Mutations in an antibody Fv designed against Protein hit

The target was Protein hit from endosymbiont GvMRE of Glomus versiforme: MSNCPFCQIIKGEISAHIVAKDEKNKCLAFLDINPNSKGHTLIISTKVKEHAKNITELEEEDWNSILPLLKKVVEKLQNVFKPQGFNFITNMGEEAYQSVFHFHLHIIPKYGKKEEEKGFVWKVQKEKSIDLVTQAANKLKIELTKLN

Starting heavy (HC) and light (LC) variable domains, each numbered sequentially: VH: DVQLQESGPSLVKPSQTLSLTCSVTGDSIERSRNSWIRKFPGNRLEYMGYVTVMGELSYNPSLKSRISITRDTSKNQYYLDLNSVTTEDTATYYCANGIGAYWGQGTLVTVSA VL: DIVLTQSPATLSVTPGNSVSLSCRASQSVSDDLHWYQQKSHESPRLLIKYASERISGIPSRFRGRGRGTRFRLSINSVETEDFGMYFCQQSYSDPITFGGGTKLEIK

Predicted starting complex, target first:
């Protein structure tokens, strides 16, 4: 609890550069202090009590409340920085680059070819793609449920 | 540089409302928590209450029915109203920001008939 | 409310000697315990946050330690500028509360 920087921001103990907030739906958007690109923003739920560590621990209500603020943040970033696109990322686990175990959604502006190292980079394993998909498909024998 | 400055009356009569303003320069009041703290004669400190970055209020239960903290982000100011004061409310009143990195100078308010 | 008990109430010391100030919480506050200094006619100054994190610009002779219910502020080789009041404050649970203070004075 006491070492979670996002809880500290929500409590107002440390300062943040607020991009937007939604007091009704209790979400907050603020700049990442270690940005991948200019305007890299985080969205968190401010419902603080035994906060979700990642997306799988979020309540559906909390997830739904994020979307309106996300749209507002994207509009602001487009108007100010005029990026070519965005990546929307939430990490789970240290090997997936999660360093703060308080759920947060990254909004990462992506700039054109000249600015390509400024933002998220997508990488695939082309040589092993068919093999990886076939192995995964064989192991993932999942019957659809009625609730689909 | 972030600076906080309290302003308001130095003398208030019993049963009246004490109203103070905290004026902030050098940063937005929206970036962190906005607090009021008072120091009584005899060096006792009391955390009166605060407003969060989300606009949520937390008041000391000893003051709950009498205290109101509000803010005006367009003026970069926040306010304390303390109703129905008595001589026991005589204290130096401070505004503070965040965890307590920045404080105003303090203003002595005396409650006397 | 979480009560913070500071001891001693007054501590007399000759400059150059070292001192240790105590803050005891009525229940665990984890490491959400902060130390302030207040000199006459000045506003409180934050020295240590989260039990042990020294604030930028605070001399290294100030050292905080503790967790849970027992905390200490150490001042190595006290200087004349260090005399004044010292308060602990917890932010673990609302309402936020202060200790009663320790007056550090010249012997």
């Amino acid at each position: 609890m006491s070492n979670c920087p996002f809880c500290q921001i929500i409590k107002g103990e440390i300062s943040a550069h607020i991009v937007a907030k939604d007091e009704k739906n209790k979400c907050l958007a603020f700049l990442d202090i270690n940005p991948n690109s200019k305007g890299h923003t985080l969205i968190i739920s401010t419902k603080v009590k035994e906060h979700a560590k990642n997306i799988t621990e979020l309540e559906e209500e909390d997830w739904n409340s994020i979307l309106p603020l996300l749209k507002k943040v994207v509009e602001k970033l487009q108007n100010v920085f005029k990026p070519q696109g965005f990546n929307f990322i939430t990490n789970m686990g240290e090997e997936a680059y999660q360093s703060v175990f308080h759920f947060h959604l990254h909004i990462i502006p992506k700039y054109g070819k000249k600015e390509e190292e400024k933002g998220f980079v997508w990488k695939v394993q082309k040589e092993k793609s068919i093999d990886l998909v076939t192995q995964a498909a064989n192991k993932l024998k999942i019957e659809l449920t009625k609730l689909n | 540089d972030v600076q906080l400055q309290e302003s308001g009356p130095s003398l208030v009569k019993p049963s009246q409302t004490l109203s103070l303003t905290c004026s902030v320069t050098g940063d937005s009041i929206e970036r962190s928590r906005n607090s009021w703290i008072r120091k009584f004669p005899g060096n006792r400190l009391e955390y009166m209450g605060y407003v969060t970055v989300m606009g949520e209020l937390s008041y000391n239960p000893s003051l709950k029915s009498r205290i109101s903290i509000t803010r005006d982000t367009s003026k970069n100011q926040y306010y304390l109203d303390l109703n129905s004061v008595t001589t026991e409310d005589t204290a130096t009143y401070y505004c503070a920001n965040g965890i307590g990195a920045y404080w105003g100078q303090g203003t002595l308010v005396t409650v006397s008939a | 409310d979480i009560v913070l008990t500071q001891s001693p109430a007054t501590l007399s010391v000759t400059p150059g000697n070292s001192v240790s100030l105590s803050c005891r919480a009525s229940q665990s506050v984890s490491d959400d315990l902060h130390w302030y200094q207040q000199k006459s006619h000045e506003s409180p100054r934050l020295l240590i946050k989260y039990a042990s994190e020294r604030i930028s610009g605070i001399p290294s002779r100030f050292r905080g330690r503790g967790r849970g219910t027992r905390f200490r502020l150490s001042i190595n080789s006290v200087e004349t500028e260090d005399f004044g009041m010292y308060f602990c404050q917890q932010s673990y649970s609302d309402p936020i509360t202060f200790g009663g203070g320790t007056k550090l004075e010249i012997k």

All structures were predicted, and every effect came from comparing computed interfaces, not from measurement.

Mutant 1. HC Val53→Ile/Met54→Phe came out behind the starting design in the prediction. In CDR-H2, Val53 had made a backbone hydrogen bond to target Lys21, while Met54 lay against target Lys21, Glu23, Lys26, Leu28 and Thr46. The bulkier mutant could not be placed reliably on the target, so the start remained the working design.

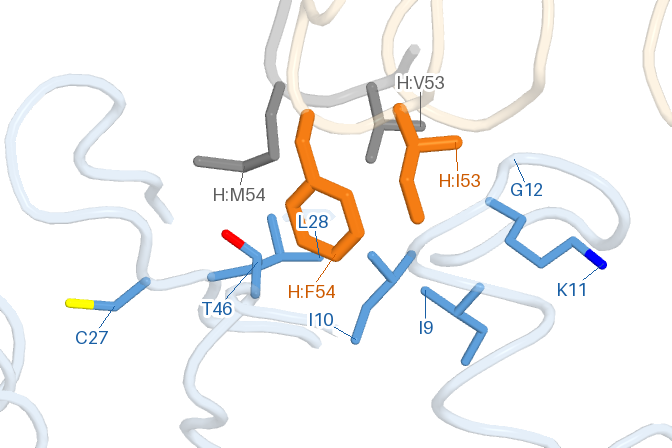
HC Val53→Ile/Met54→Phe, with old side chains in gray, new ones in orange, and target residues including Ile10, Leu28 and Thr46 in blue. The close-ups each come from a single predicted structure, whose polar contacts are dashed; the text follows the consensus of the predictions, so the two can differ.

Mutant 2. For HC Ser32→Val/Val53→Ile/LC Asp31→Ser, the predicted effect was positive. HC Val32 still rested on target Ser15, and HC Ile53 kept the backbone bond while reaching target Leu28, a suitable partner for a longer aliphatic side chain. LC Ser31 gave up a hydrogen bond to target Ser2, but neighbouring LC Asp32 gained a salt bridge to target Lys11. No single mutation could be credited, and all three entered the working design.

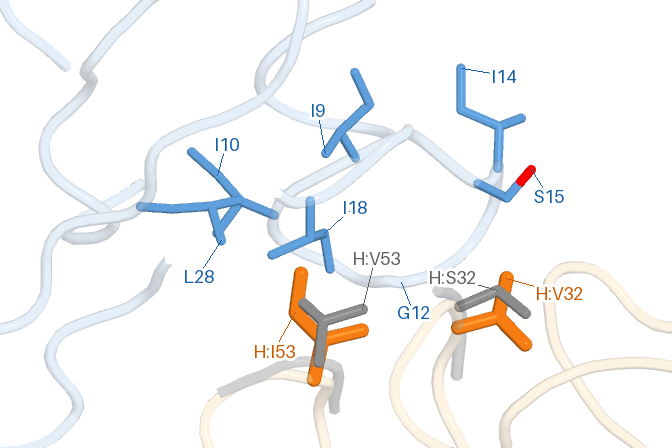
HC Ser32→Val/Val53→Ile with target Ile10, Ile14, Ser15 and Leu28.

Mutant 3. LC Tyr50→Asp had a negative predicted effect. The tyrosine had packed against target Gln8 and hydrogen-bonded to target Glu13, whereas aspartate bonded only to Gln8. The salt bridge to target Lys11 and a bond from LC Ser91 to Glu13 also disappeared. A short acid probably made a poor neighbour for that glutamate.

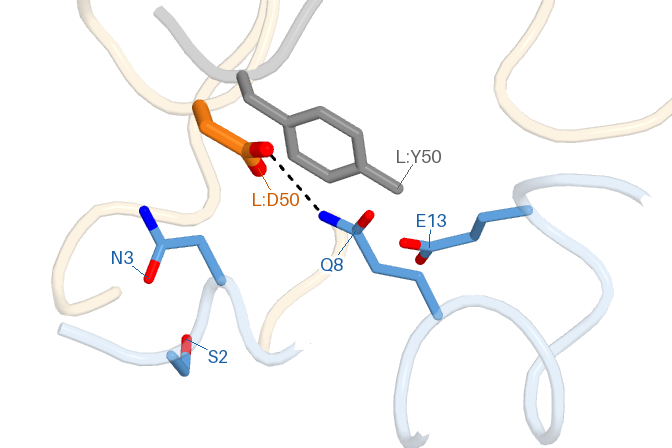
LC Tyr50→Asp with target Ser2, Asn3, Gln8 and Glu13.

Mutant 4. The prediction put LC Asp32→Thr/Tyr50→Asn behind the working design. Neutral Thr32 lost the salt bridge to target Lys11, and Asn50 held no lasting contact. Both changes thinned the light chain's side of the interface, and neither was kept.

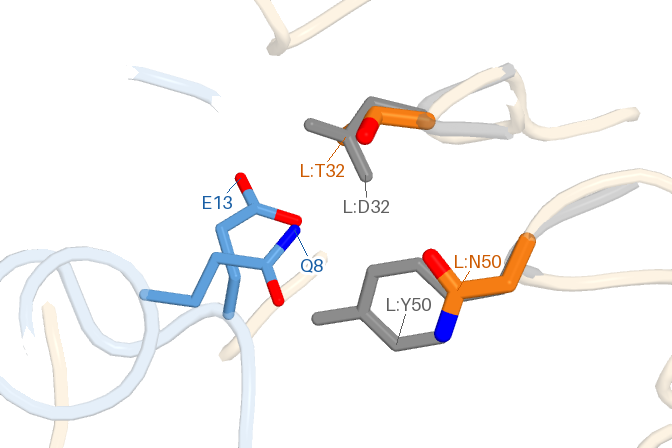
LC Asp32→Thr/Tyr50→Asn with target Gln8 and Glu13.

Mutant 5. HC Met54→Phe came out ahead in the prediction and joined the working design. The ring kept the contacts with target Lys21 and Thr46 and exchanged Glu23 and Lys26 for Ile10 and Asn25, plausibly covering nonpolar surface better. HC Arg33 also gained a bond to the backbone of target Lys11. The same Ile53 and Phe54 pair had fallen behind in mutant 1, so its value apparently depended on HC Val32, LC Ser31 or both.

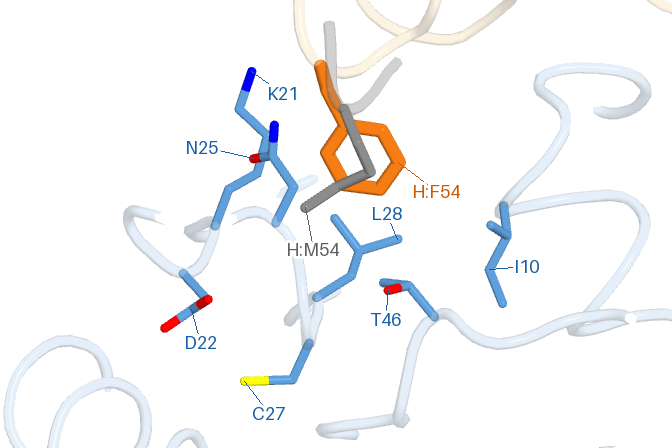
HC Met54→Phe with target Ile10, Lys21, Asn25 and Thr46.

Mutant 6. HC Asp27→Glu/LC Tyr50→Arg/Ser52→Arg fell far behind in the prediction. HC Asp27 had bonded to target Ser15 and LC Tyr50 to target Lys11 and Glu13, while LC Ser52 had no regular partner. No dependable binding geometry emerged. Losing the tyrosine was a likely contributor, given mutant 3.

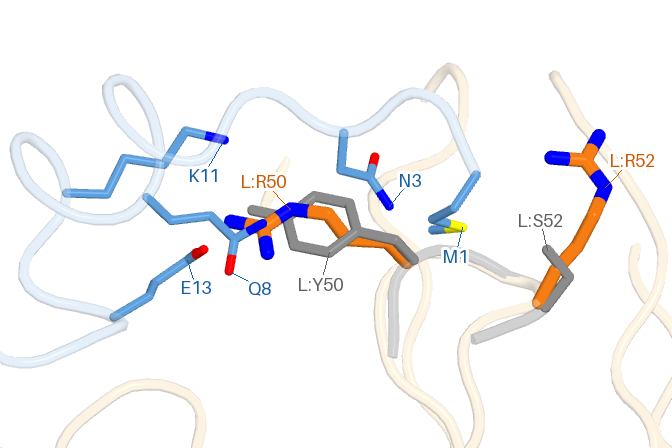
LC Tyr50→Arg/Ser52→Arg with target Asn3, Gln8, Lys11 and Glu13.

Mutant 7. With HC Arg31→Ser/Ile99→His, the predicted effect was strongly negative. Arg31 had stretched along target Ser15, Ala16 and His17 and hydrogen-bonded to the histidine, but serine reached only the Ala16 backbone. HC His99 preserved the backbone bond and packing at target Glu13. The contacts thus pointed toward position 31, although it was not tested alone.

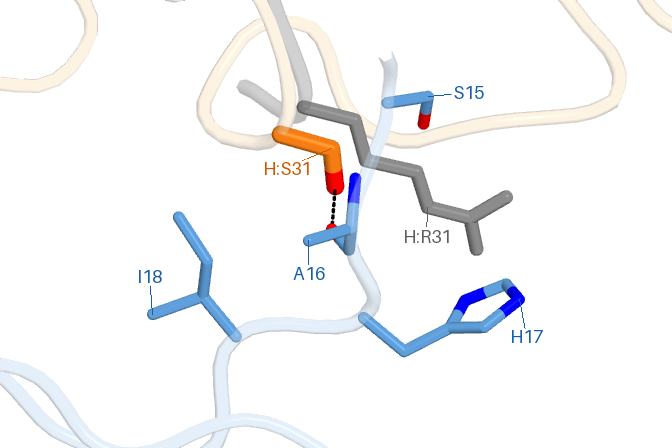
HC Arg31→Ser with target Ser15, Ala16, His17 and Ile18.

Mutant 8. HC Arg31→Gln/Ile99→Asn came out about level in the prediction and was not adopted. Gln31 lay against target Ala16 and bonded to Ser15 and His17, while HC Asn99 retained the contacts with target Glu13. This suggested that reach and hydrogen bonding mattered more than charge at HC 31.

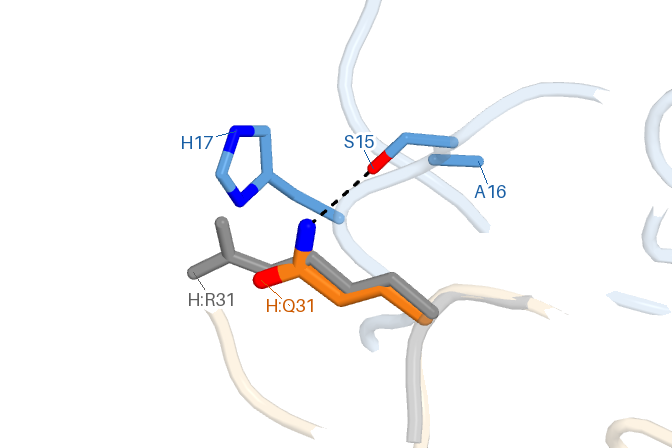
HC Arg31→Gln with target Ser15, Ala16 and His17.

Mutant 9. A large negative predicted effect followed HC Ile53→Val/Ile99→Leu. Ile53 had nestled against target Ile10, Ile18 and Leu28, and HC Ile99 against target Glu13. Valine may have underfilled the hydrophobic patch, or leucine's different branching may have disturbed CDR-H3, but the modelled complex was too uncertain to tell.

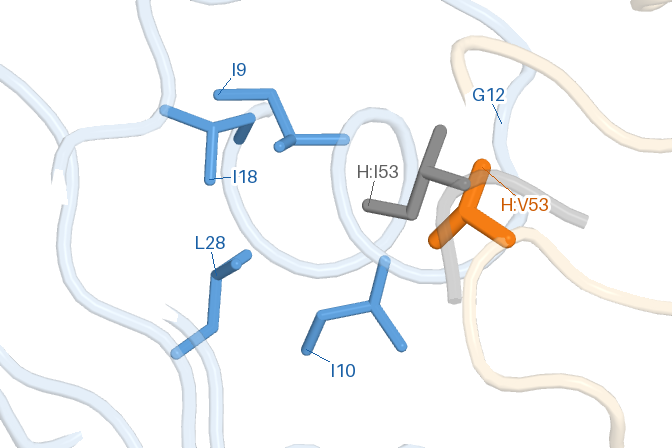
HC Ile53→Val with target Ile10, Ile18 and Leu28.

Mutant 10. HC Phe54→Tyr/Ile99→Lys/LC Tyr50→Arg came out far behind in the prediction. Three packing residues changed together, with HC Ile99 and LC Tyr50 both having touched target Glu13. Although the new positive charges might have paired with that acid, the Fv found no convincing placement.

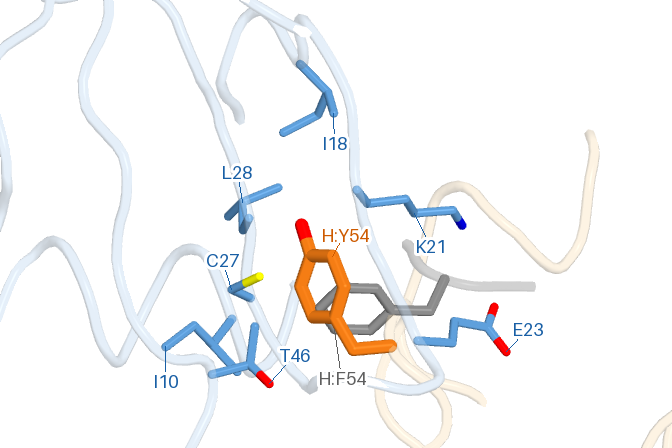
HC Phe54→Tyr with target Ile10, Lys21, Glu23 and Thr46.

Mutant 11. For HC Phe54→Tyr/LC Glu53→Pro/Ser91→Thr, the predicted effect was sharply negative. The two LC residues had only grazed target Asn3 and Glu13, respectively, and the mutant gave no trustworthy contacts to compare. The added hydroxyl at HC 54 or proline's constraint on CDR-L2 could have contributed.

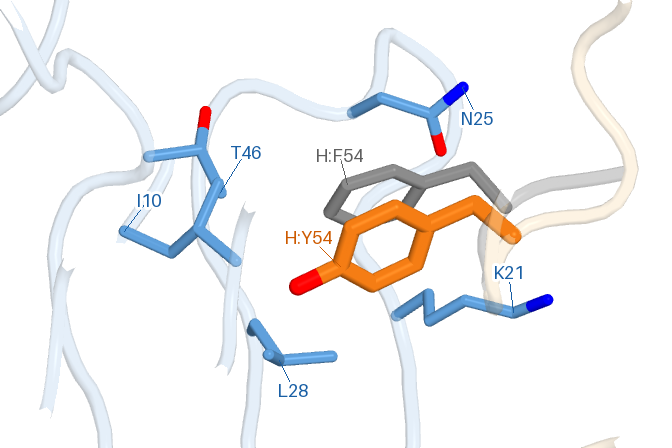
HC Phe54→Tyr with target Ile10, Lys21, Asn25 and Leu28.

Mutant 12. The prediction placed HC Glu56→Lys far behind. The glutamate had hydrogen-bonded to target Asn25, and in earlier designs had formed a salt bridge with target Lys26. This mutation alone left the docking uncertain, perhaps through repulsion from that lysine.

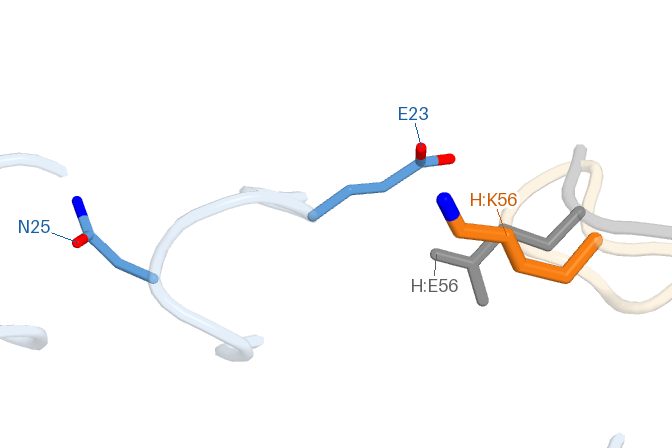
HC Glu56→Lys with target Glu23 and Asn25.

Mutant 13. HC Phe54→Tyr/LC Tyr92→Gly had a strongly negative predicted effect. Phe54 had been well packed, whereas LC Tyr92 had only brushed target Lys49. As in mutants 10 and 11, a design carrying HC Tyr54 yielded no reliable complex. That cast suspicion on the hydroxyl, though glycine could also have loosened CDR-L3.

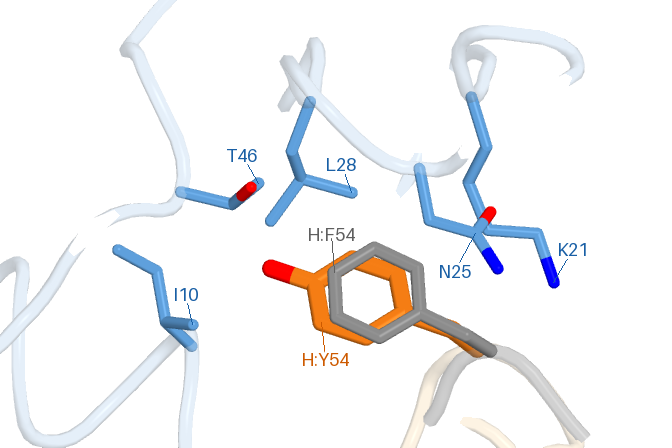
HC Phe54→Tyr with target Ile10, Asn25, Leu28 and Thr46.

Mutant 14. HC Ala101→Glu trailed the working design by a wide margin in the prediction. The alanine had made no consistent target contact, and the mutant's placement was unresolved, so contacts offered no explanation. An extra acid near target Glu13, or a distorted CDR-H3, was a possible cause.

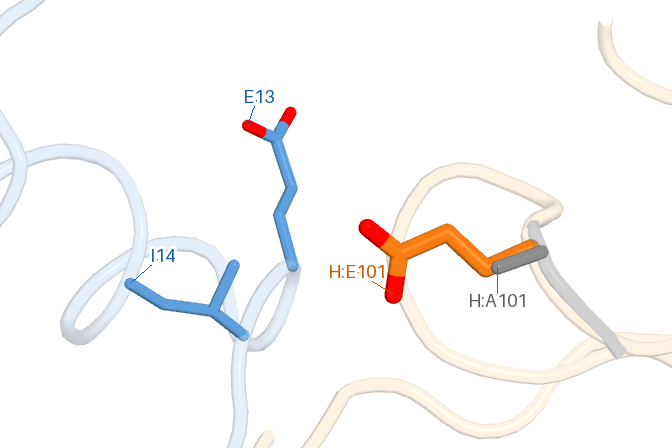
HC Ala101→Glu with target Glu13 and Ile14.

Mutant 15. With HC Thr52→Asp/LC Ser30→Asp, the predicted effect was positive, and both mutations entered the working design. Neither position held a steady contact before or after. The gain was therefore unexplained, though longer-range electrostatics or loop shape may have played a part.

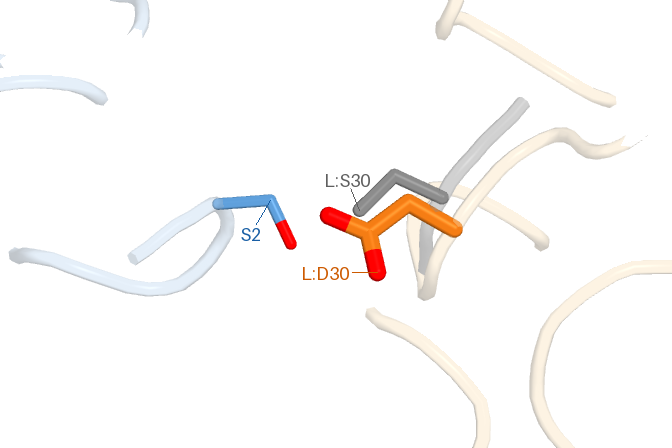
LC Ser30→Asp with target Ser2.

Mutant 16. LC Glu53→Thr was roughly neutral in the prediction. Threonine hydrogen-bonded to target Asn3 as glutamate had, suggesting that this contact needed no charge. The working design kept glutamate.

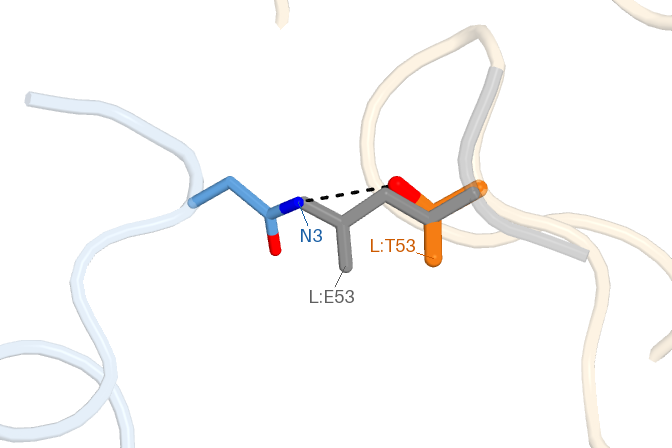
LC Glu53→Thr with target Asn3.

Mutant 17. HC Ile53→Phe/LC Lys49→Pro/Tyr92→Arg came out far behind in the prediction. HC Phe53 still touched target Ile10 but traded Ile18 for Gly12 and Leu28. The framework proline removed a hydrogen bond to target Gln8, and adjacent LC Tyr50 lost its packing against target Asn3. LC Arg92 merely skimmed target Lys49, where tyrosine had packed. Any of these changes could have been costly.

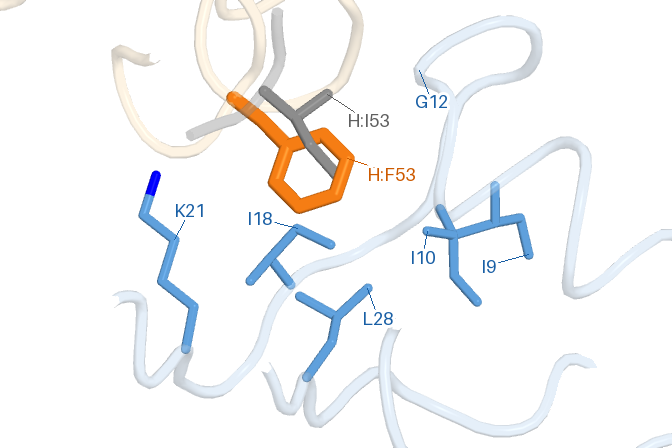
HC Ile53→Phe with target Ile10, Gly12, Ile18 and Leu28.

Mutant 15 was the best design overall and came out far ahead of the start in the prediction, with a moderately confident interface. It carried HC Ser32→Val/Thr52→Asp/Val53→Ile/Met54→Phe and LC Ser30→Asp/Asp31→Ser.

Final sequences: VH: DVQLQESGPSLVKPSQTLSLTCSVTGDSIERVRNSWIRKFPGNRLEYMGYVDIFGELSYNPSLKSRISITRDTSKNQYYLDLNSVTTEDTATYYCANGIGAYWGQGTLVTVSA VL: DIVLTQSPATLSVTPGNSVSLSCRASQSVDSDLHWYQQKSHESPRLLIKYASERISGIPSRFRGRGRGTRFRLSINSVETEDFGMYFCQQSYSDPITFGGGTKLEIK

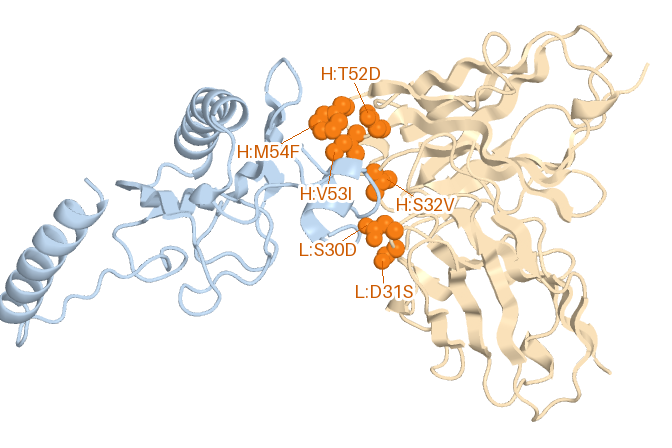
The final complex, with the target in pale blue, the binder in pale orange and side chains that differ from the start as orange spheres.

The predictions favored a binder that surrounded target Glu13, with a salt bridge from HC Arg33, a backbone bond from HC 99, and the ring and hydroxyl of LC Tyr50. Along target Ile14 to His17, they favored a long hydrogen-bonding side chain at HC 31, with valine beside it at HC 32. Around target Ile10, Ile18 and Lys21, the preferred pair was aliphatic HC Ile53 and aromatic HC Phe54, in a background containing HC Val32 and LC Ser31. Aspartates at HC 52 and LC 30 helped as a pair, and LC 53 accepted either glutamate or threonine.

The clearest changes to avoid, each tested alone, were aspartate at LC 50, lysine at HC 56 and glutamate at HC 101. Other replacements of LC Tyr50, serine at HC 31, tyrosine at HC 54, histidine, leucine or lysine at HC 99, and prolines in or beside CDR-L2 were also disfavored, although they were seen only alongside other mutations.